The target is the cellobiose-specific IIA component of a PTS system from Breznakia, or possibly one domain of it: MNEEIVEQAMTIILHAGNAKATVIEAMNAFVENNDVEMVKNKIDEAGKELGKAHEIQTSLLFDEMQGKDSKVGILMVHAQDHFMNAITIRDLANIMIQMAERKQ

The starting binder is an antibody Fv: VH: QVQLVQSGAEVRKPGASVTVSCKTSGYTSDVGSNVWVRQAPGQGLEWMGVIFLGVGKTYFAQKFKGRVTLTRDTSTSTVFMELSSLRSDDTAIYYCARTVFILTVRFPRDVVAFWGQGTLVTVSS VL: DIVMTQSPLSLPVTPGEAASISCRSSQSLLDFNGGVYLDWYLQKPGQSPQLLIYLASNRATGVPHRFSGSGSGTEFTLKISRVEAEDVGVYYCMQDLAPRTFGQGTKVEIK

In silico complex, binder last:
């Protein structure tokens, strides 16, 4: 497996994991403290972290469009799974906070 | 709040080079991409290339390969576009633009959302 | 390169009337995940371009609801339900598949 591709996959997993953890920890704290602004800030922080993973993914797309040989290994598929899961968690948290704002 | 401020107008002779700077303010992320587009007098928009700010990779339209260099200084949030071997038909307004990362249910995407004010580069003998 | 073709290239309109701009790509801009790599920009006289519509149909922040986008594959439409004086300018479609390319522009002006 290409060493650069492995490094990129692991970096995507890292940023996705950080984003997911940030959101989940914020939502757990929200259950106790009802602090909507803290959660909004953590959702924004997670979005920036996901942006780092997305930049790597987008640059790989540009490499393919310029004719570079790029094989999708199981590790990169795994990294994509982490990335999409983290996005889903962030999106759900954002919806839950909007619902909480209506009740306030 | 995001603003892209470009360096001032330039005049050059054919065969010279020019550098246009583009500074982003109001946005603290050092990721995403900076896109370059030009517009010759009375003409439409023409994509030139892109630099990915985190990883530093660059990609160019075929027409400009070999003549355009994009570099970044992350400490100042500034991108530099250098166009070499200038010709009179390089006279144009040069725009920098910045992507915003948009998350969607189906798939995330970068969208070119914020534009600088443009820099007129005039190439005349 | 993907060729983007706009029509009409010039569109004089009466204020309050609807306007419609077509954009056609030389190949499909729809990917297998359902992403549509088509954006619309407005360049008002003397100004930089500004994003109007992204992903064929999503309005950018602050864009009035009288602007709507539609289409998929190779054919796309931008509609203005009731044109106002501030809508004057040149409208561009852009494909973002890669490398990026713009349509020729459609100049909208009040007659």

Binder residues are marked HC (heavy chain) or LC (light chain) and numbered sequentially along each chain, while unmarked residues belong to the target. Nothing here has been measured: both the structures and the outcomes are computed predictions.

The site is largely helical and centres on the stretch from Leu50 to Gln66. Backbone groups of CDR-H1 and CDR-H2 hydrogen-bond to Glu55, and HC Lys57 forms salt bridges with Glu4 and Asp63. Side chains from CDR-H2 and CDR-L3 surround Phe62, while CDR-H3 reaches from Gly51 and His54 across to Phe83, Ile87 and Arg90.

## Trial 1: HC 109 and 110

HC Arg109Lys/Asp110Pro changes neighbouring CDR-H3 residues that graze His54 and, for the aspartate, Thr58. In this variant, the binder's predicted hold on the target is weaker. The complex cannot be modelled reliably, so no new contacts can be described. Proline restricts the backbone and may distort the loop, although the lysine could also contribute.

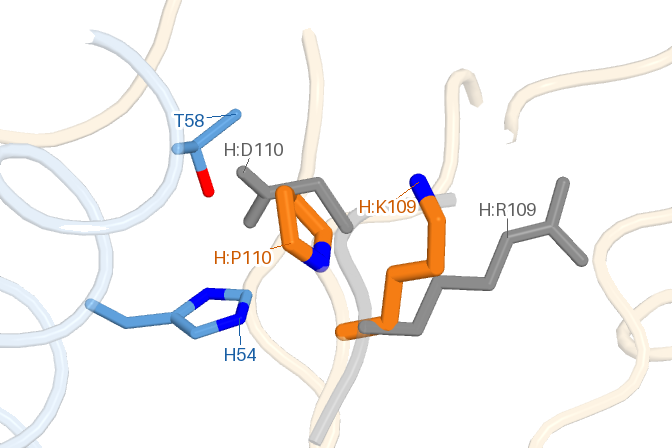
HC Arg109Lys/Asp110Pro beside His54 and Thr58, with old side chains in gray, new ones in orange and target residues in blue. Here and below, any dashes link polar atoms that lie close in one sampled model; the text counts only contacts that most of the models share.

## Trial 2: HC 32, 54, 59 and 101

The mutations are HC Gly32Thr/Gly54Tyr/Tyr59Phe/Phe101Ile. Both glycines bond to Glu55 through their backbones, HC Tyr59 bonds to Ser59 and Asp63 while lying against Phe62 and Gln66, and HC Phe101 covers Leu50, Gly51 and His54. Swap these in and the binder is predicted to bind much like the starting design, which is retained.

HC Tyr54 keeps its backbone bond, adds a hydrogen bond to His15 and meets Lys52. HC Phe59 still touches Phe62 and Gln66 but lacks the hydroxyl's bonds, HC Thr32 only brushes Glu55, and HC Ile101 loses Leu50. Gains and losses may cancel.

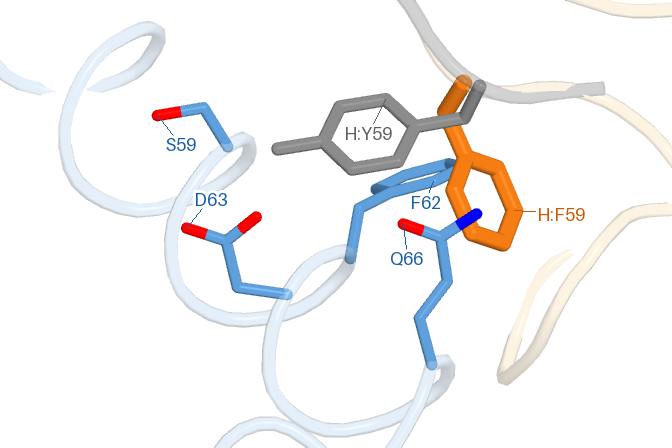
HC Tyr59Phe with Ser59, Phe62, Asp63 and Gln66.

## Trial 3: HC 31, 50, 101 and 109

HC Val31Lys/Val50Met/Phe101Leu/Arg109Tyr replaces residues touching, respectively, Lys52, Phe62, the patch around Gly51 and, faintly, His54. After these mutations, the binder is expected to bind more loosely, and its placement is uncertain. A lysine beside Lys52 could be repelled, but that is only one possible cause.

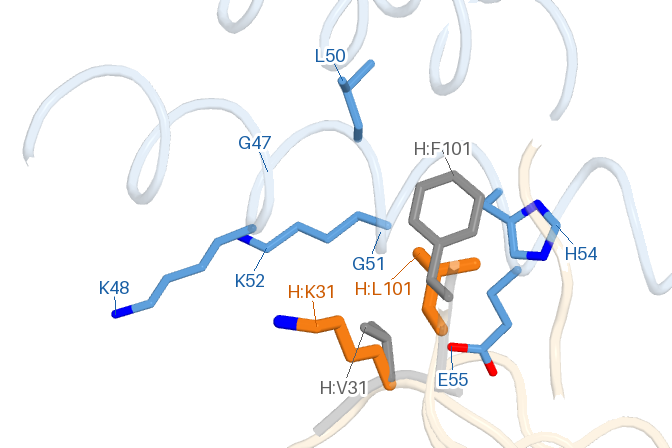
HC Val31Lys and HC Phe101Leu near Leu50, Gly51, Lys52 and His54.

## Trial 4: HC 107 and 110

In HC Phe107Leu/Asp110Trp, the original phenylalanine has no lasting target contact, and the aspartate skims His54 and Thr58. The variant's predicted hold on the target is stronger, and it becomes the best design so far.

HC Trp110 lies against Gly51 and His54 and hydrogen-bonds to the Gly51 backbone, while HC Pro108 gains a backbone bond to His54. Glycine leaves room on a helix surface that a broad indole ring can fill. This plausibly explains the gain, since HC Leu107 stays clear of the target, although the mutations are not tested separately.

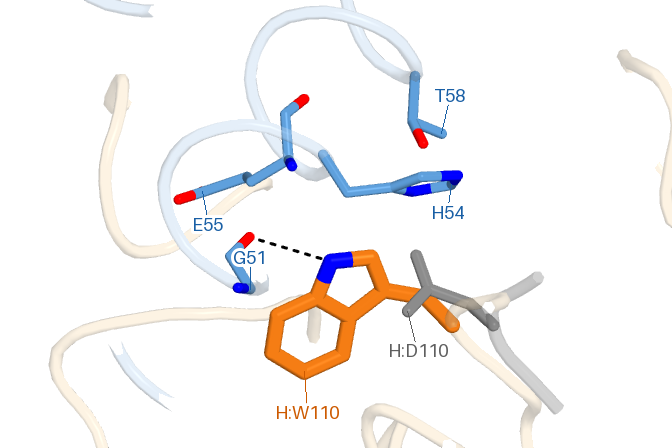
HC Asp110Trp with Gly51, His54, Glu55 and Thr58.

## Trial 5: HC 108 and 110

HC Pro108Ile/Trp110Arg replaces the proline that contacts His54, Phe83 and Ile87 and the tryptophan over Gly51 and His54. With these swapped in, the binder ends up far weaker in the prediction, with no dependable binding geometry. Losing both a rigid residue and a broad ring may leave CDR-H3 poorly fitted to this surface.

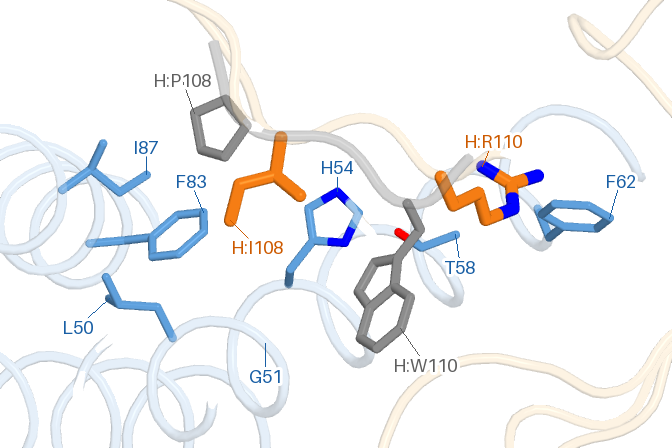
HC Pro108Ile/Trp110Arg near Gly51, His54, Phe83 and Ile87.

## Trial 6: HC 106 and LC 97

HC Arg106Lys changes a residue with no persistent target contact, and LC Leu97Tyr one that rests on Leu61. After both, the binder is expected to bind about as before, and neither is kept. The lysine stays off the target and the tyrosine only grazes Leu61. New contacts from HC Leu107 to Met84 and from HC Arg109 to His54 may offset that loss.

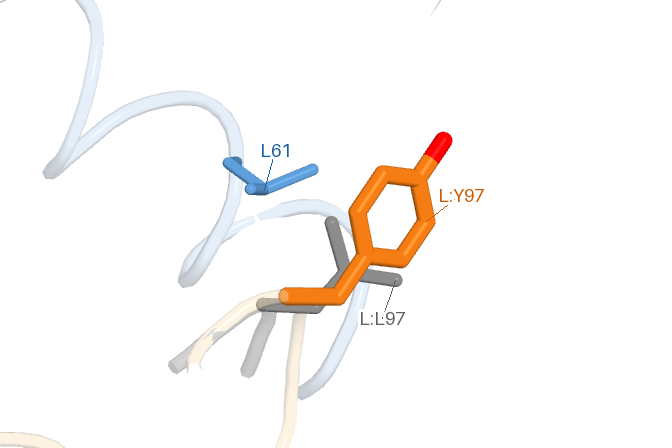
LC Leu97Tyr beside Leu61.

## Trial 7: HC 52 and 109

HC Phe52Leu/Arg109His alters a ring lying across Glu55, Thr58, Ser59 and Phe62 and an arginine at the edge of His54. In this variant, the modelled hold on the target is weaker.

Both new residues keep their predecessors' partners. Elsewhere, HC Trp47 loses Phe62 and HC Pro108 loses its bond to His54, while HC Trp110 gains a bond to His54 and HC Leu103 meets Ile87. These mixed shifts do not clearly explain the decline.

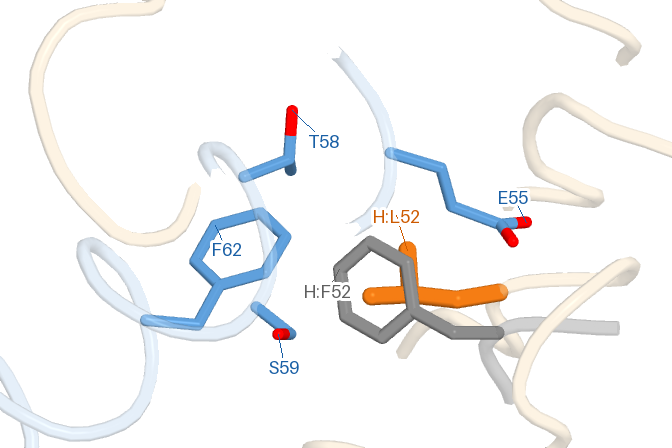
HC Phe52Leu with Glu55, Thr58, Ser59 and Phe62.

## Trial 8: HC 59 and 103, LC 97

HC Tyr59Arg/Leu103Glu and LC Leu97Phe replace the tyrosine bonded to Ser59 and Asp63, a leucine against Gly47 and Arg90, and the leucine on Leu61. Swap them in and the predicted result is a much weaker binder that cannot be placed with confidence. Although the new charges could in principle complement Asp63 and Arg90, they may be poor substitutes for nonpolar packing.

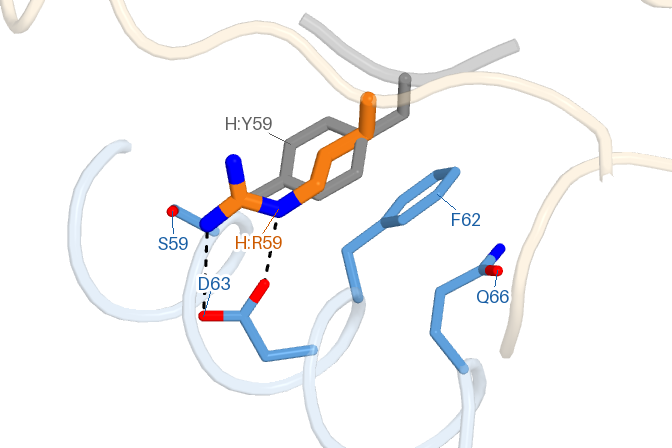
HC Tyr59Arg with Ser59, Phe62, Asp63 and Gln66.

## Trial 9: HC 52, 54 and 100

HC Phe52Leu/Gly54Leu/Val100Leu changes the ring spanning Glu55 to Phe62, a glycine bonded to Glu55, and a valine without regular target contact. After these mutations, the binder is predicted to bind far more loosely, and no reliable complex emerges. The cause is unresolved, but the earlier tolerance of HC Tyr54 suggests that position does not simply require glycine.

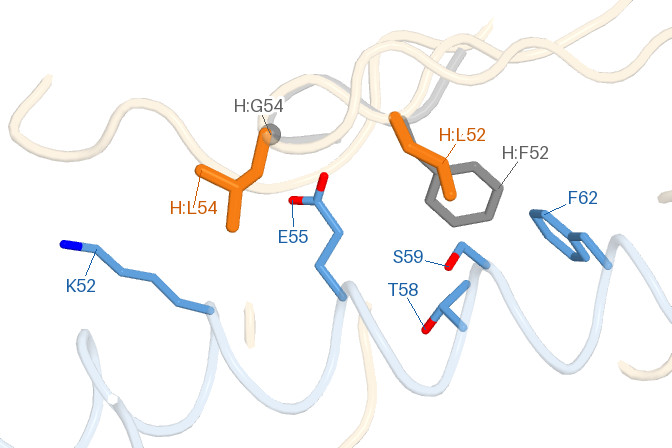
HC Phe52Leu/Gly54Leu near Lys52, Glu55, Ser59 and Phe62.

## Trial 10: HC 53 and 57

In HC Leu53Met/Lys57Gln, the original leucine bonds to Glu55 through its backbone, and the lysine pairs with Glu4 and Asp63, though it also lies near the like charge of Lys68. The variant's computed hold is far weaker and its position uncertain. Methionine could preserve a backbone bond, whereas neutral glutamine cannot form salt bridges, making the lost charge the likelier cause.

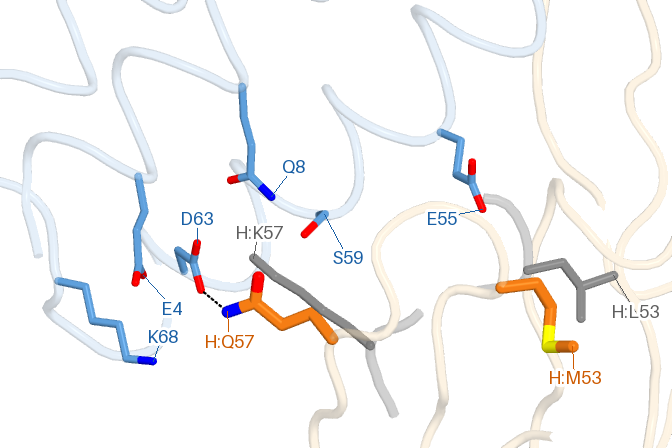
HC Leu53Met/Lys57Gln with Glu4, Glu55, Asp63 and Lys68.

## Trial 11: HC 59 and 103

HC Tyr59Leu/Leu103Gly removes the ring beside Phe62 and Asp63 and the side chain touching Gly47 and Arg90. With this pair, the binder ends up much weaker in the model, without a trustworthy arrangement. Both mutations reduce side-chain bulk, probably stripping packing from opposite ends of the interface.

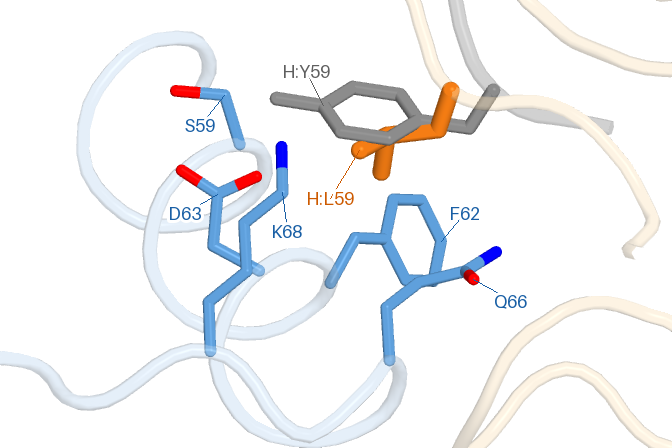
HC Tyr59Leu near Ser59, Phe62, Asp63 and Gln66.

## Trial 12: HC 31, 57, 59 and 108

HC Val31Tyr/Lys57Tyr/Tyr59Val/Pro108Leu affects the valine against Lys52 and Glu55, both partners of Asp63, and the proline against Phe83 and Ile87. After these mutations, the binder is expected to bind far more loosely, and the model cannot locate it reliably. Losing the salt bridges, the tyrosine ring and the proline's rigidity together could account for this.

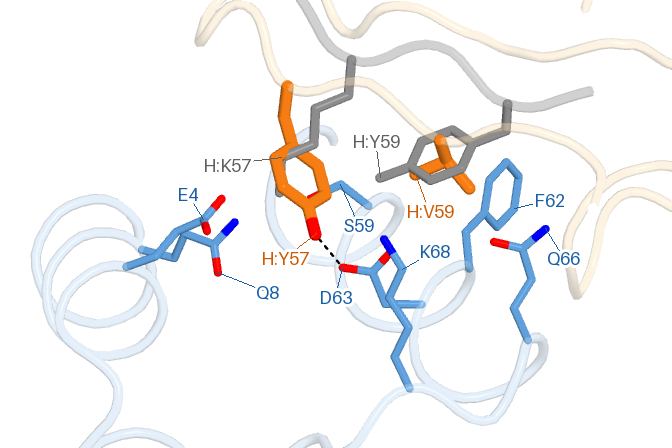
HC Lys57Tyr/Tyr59Val with Glu4, Ser59, Phe62 and Asp63.

## Trial 13: HC 54 and 101

HC Gly54Pro/Phe101Tyr changes the glycine bonded to Glu55 and the ring over Leu50, Gly51 and His54. In this variant, the predicted hold is far weaker, and the contacts cannot be resolved. Proline lacks the backbone NH needed to donate a bond to Glu55, and the added hydroxyl may also sit badly near Leu50.

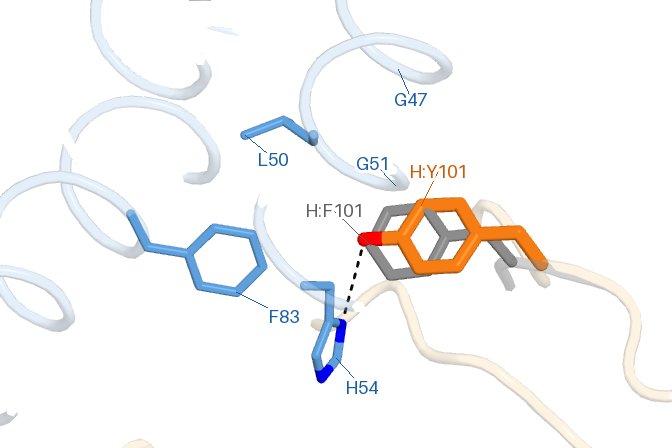
HC Phe101Tyr near Leu50, Gly51, His54 and Phe83.

## Trial 14: HC 55, 57 and 110, LC 98

HC Val55Leu/Lys57Asn/Trp110His comes with LC Ala98Phe. The heavy-chain residues supply a backbone bond to Glu55, the salt bridges and the cover over Gly51, while the alanine touches Leu61, Phe62 and Met65. Swap these in and the binder is predicted to be weaker, with no convincing placement. The lost charge, the smaller ring at HC 110 or crowding at LC 98 could each contribute.

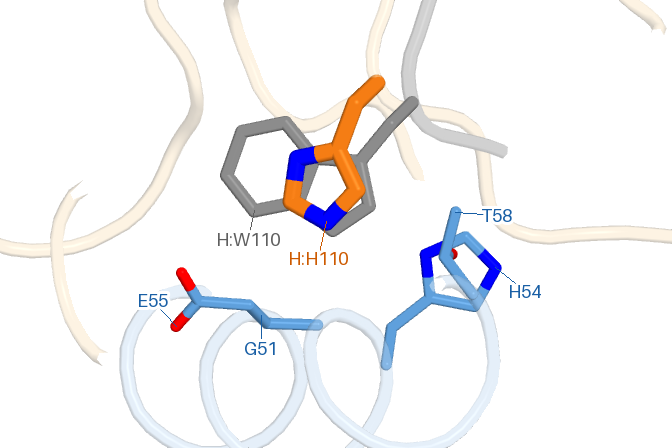
HC Trp110His with Gly51, His54, Glu55 and Thr58.

## Trial 15: HC 52 and 106, LC 33 and 100

HC Phe52Leu/Arg106Gly is combined with LC Asn33Tyr/Arg100Tyr. The phenylalanine spans Glu55 to Phe62, LC Arg100 brushes Phe62, and the others make no lasting contact. After these mutations, the binder is predicted to bind far more tightly and becomes the best design so far.

HC Leu52 keeps the same partners, and the HC Gly106 backbone bonds to Asp91. LC Tyr100 settles against Phe62 as HC Trp47, HC Val50 and LC Ala98 lose contact with it, while LC Tyr33 reaches Met84 and LC Tyr37 meets Leu61. Aromatic cover of these hydrophobic residues is a plausible source of the gain. HC Phe52Leu also appeared in two variants predicted to be weaker, so it cannot be credited alone.

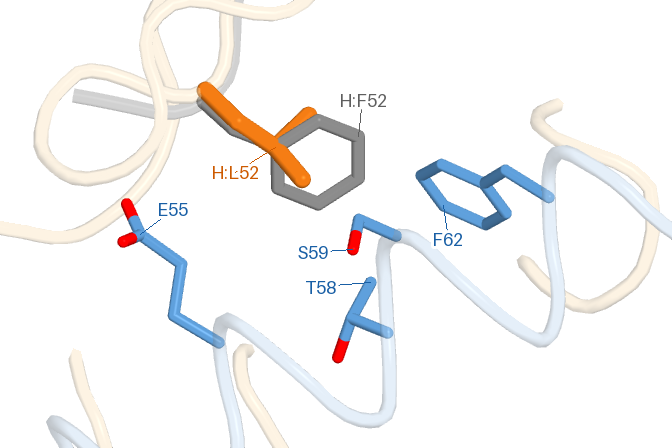
HC Phe52Leu against Glu55, Thr58, Ser59 and Phe62.

## Trial 16: HC 59, 106 and 109, LC 99

HC Tyr59His/Gly106His/Arg109Leu and LC Pro99Ile replace the tyrosine bonded to Ser59 and Asp63, the glycine bonded to Asp91, the arginine skimming His54, and a proline against Phe62 and Gln66. The variant's modelled hold is far weaker, and its orientation is unreliable. Histidine may be too short and polar to stand in for tyrosine, and exchanging glycine and proline may reshape both CDR3 loops.

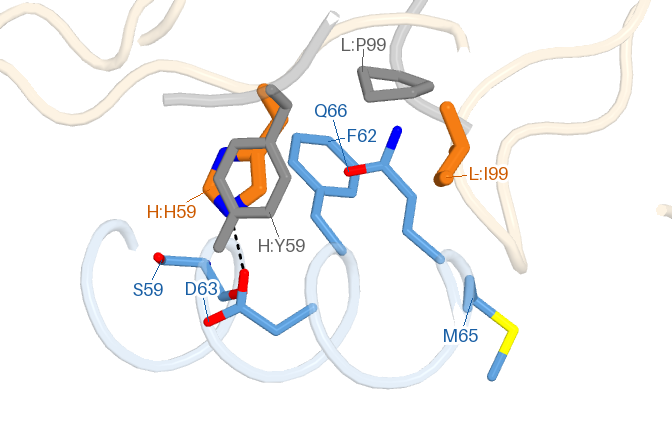
HC Tyr59His and LC Pro99Ile around Ser59, Phe62, Asp63 and Gln66.

## Trial 17: HC 33 and 54, LC 32

In HC Ser33Leu/Gly54Phe with LC Phe32Ser, only the glycine has a steady prior contact, its backbone bond to Glu55. Swap these in and the prediction is a stronger binder, now the best design so far.

HC Phe54 keeps that bond and lays its ring against His15, Lys52 and Glu55. HC Leu33 reaches Phe62, while LC Ser32 stays off the target. HC Trp110 trades its hydrogen bond to Gly51 for one to Thr58, HC Gly106 loses Asp91, and HC Tyr59 loses Gln66. The added nonpolar packing appears to outweigh these losses.

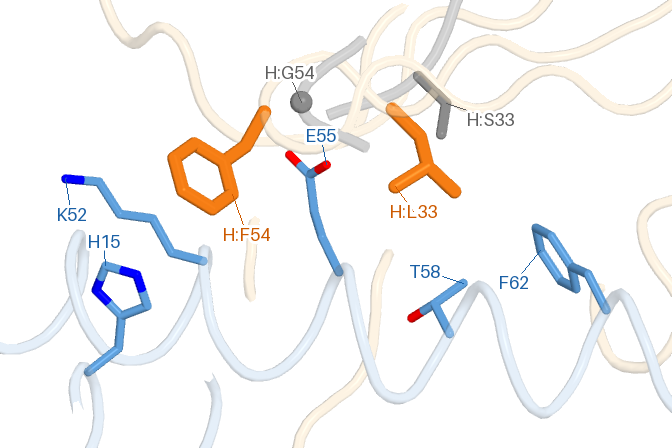
HC Ser33Leu/Gly54Phe with His15, Lys52, Glu55 and Phe62.

## Trial 18: HC 30 and 59

HC Asp30Ser/Tyr59Lys changes an aspartate that grazes Glu55 and the tyrosine against Ser59, Phe62 and Asp63. After these mutations, the binder is expected to bind far more loosely.

HC Ser30 remains peripheral. HC Lys59 touches Phe62 and Met65, but loses the tyrosine's hydrogen bonds and forms no salt bridge with Asp63. HC Leu33 also leaves Phe62, and HC Trp110 packs less against Thr58. The flexible lysine seems a poor replacement for the ring.

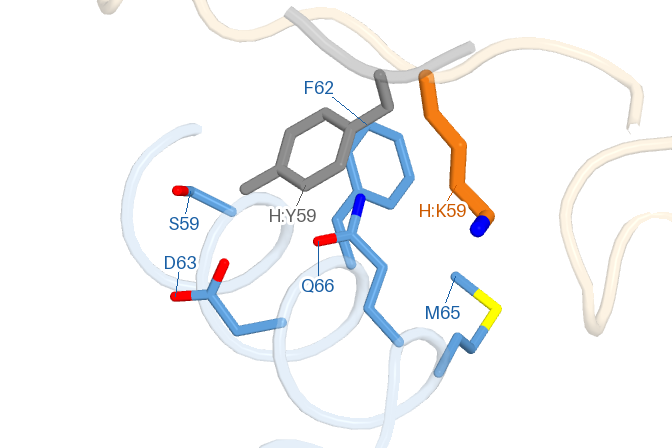
HC Asp30Ser's companion mutation, HC Tyr59Lys, with Ser59, Phe62, Asp63 and Met65.

## The resulting design

The best design overall comes from trial 17 and carries HC Ser33Leu/Phe52Leu/Gly54Phe/Arg106Gly/Phe107Leu/Asp110Trp and LC Phe32Ser/Asn33Tyr/Arg100Tyr. It is predicted to bind far better than the starting design, and its interface is modelled with confidence.

Its sequence is: VH: QVQLVQSGAEVRKPGASVTVSCKTSGYTSDVGLNVWVRQAPGQGLEWMGVILLFVGKTYFAQKFKGRVTLTRDTSTSTVFMELSSLRSDDTAIYYCARTVFILTVGLPRWVVAFWGQGTLVTVSS VL: DIVMTQSPLSLPVTPGEAASISCRSSQSLLDSYGGVYLDWYLQKPGQSPQLLIYLASNRATGVPHRFSGSGSGTEFTLKISRVEAEDVGVYYCMQDLAPYTFGQGTKVEIK

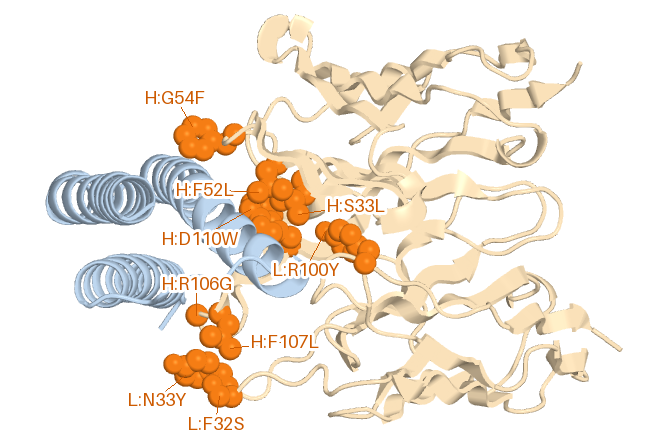
The whole final complex, with the target in pale blue, the binder in pale orange and side chains that differ from the start as orange spheres.

## What the target wants

Because mutations always come in groups, preferences at single positions are inferences. Around Glu55, the predictions favor backbone hydrogen bonds from HC 32 and HC 53 to 55, with an aromatic ring at HC 54 reaching His15 and Lys52. Over Gly51 and His54 they favor the broad rings of HC Phe101 and HC Trp110, with HC Pro108 and HC Leu103 extending nonpolar contact to Phe83, Ile87 and Arg90.

The patch formed by Leu61, Phe62 and Met65 suits hydrophobic partners, here HC Leu33, HC Leu52 and LC 97 to 99. Beside it, the predictions favor a positive charge at HC 57 for Glu4 and Asp63, and tyrosine at HC 59, where phenylalanine is the only replacement seen without a predicted decline.

They disfavor charged or aliphatic residues at HC 59, loss of the charge at HC 57, proline at HC 54 or 110, and replacement of HC Pro108 or HC Trp110. Every variant that changes HC Arg109 also fares worse, although its slight contact does not explain why.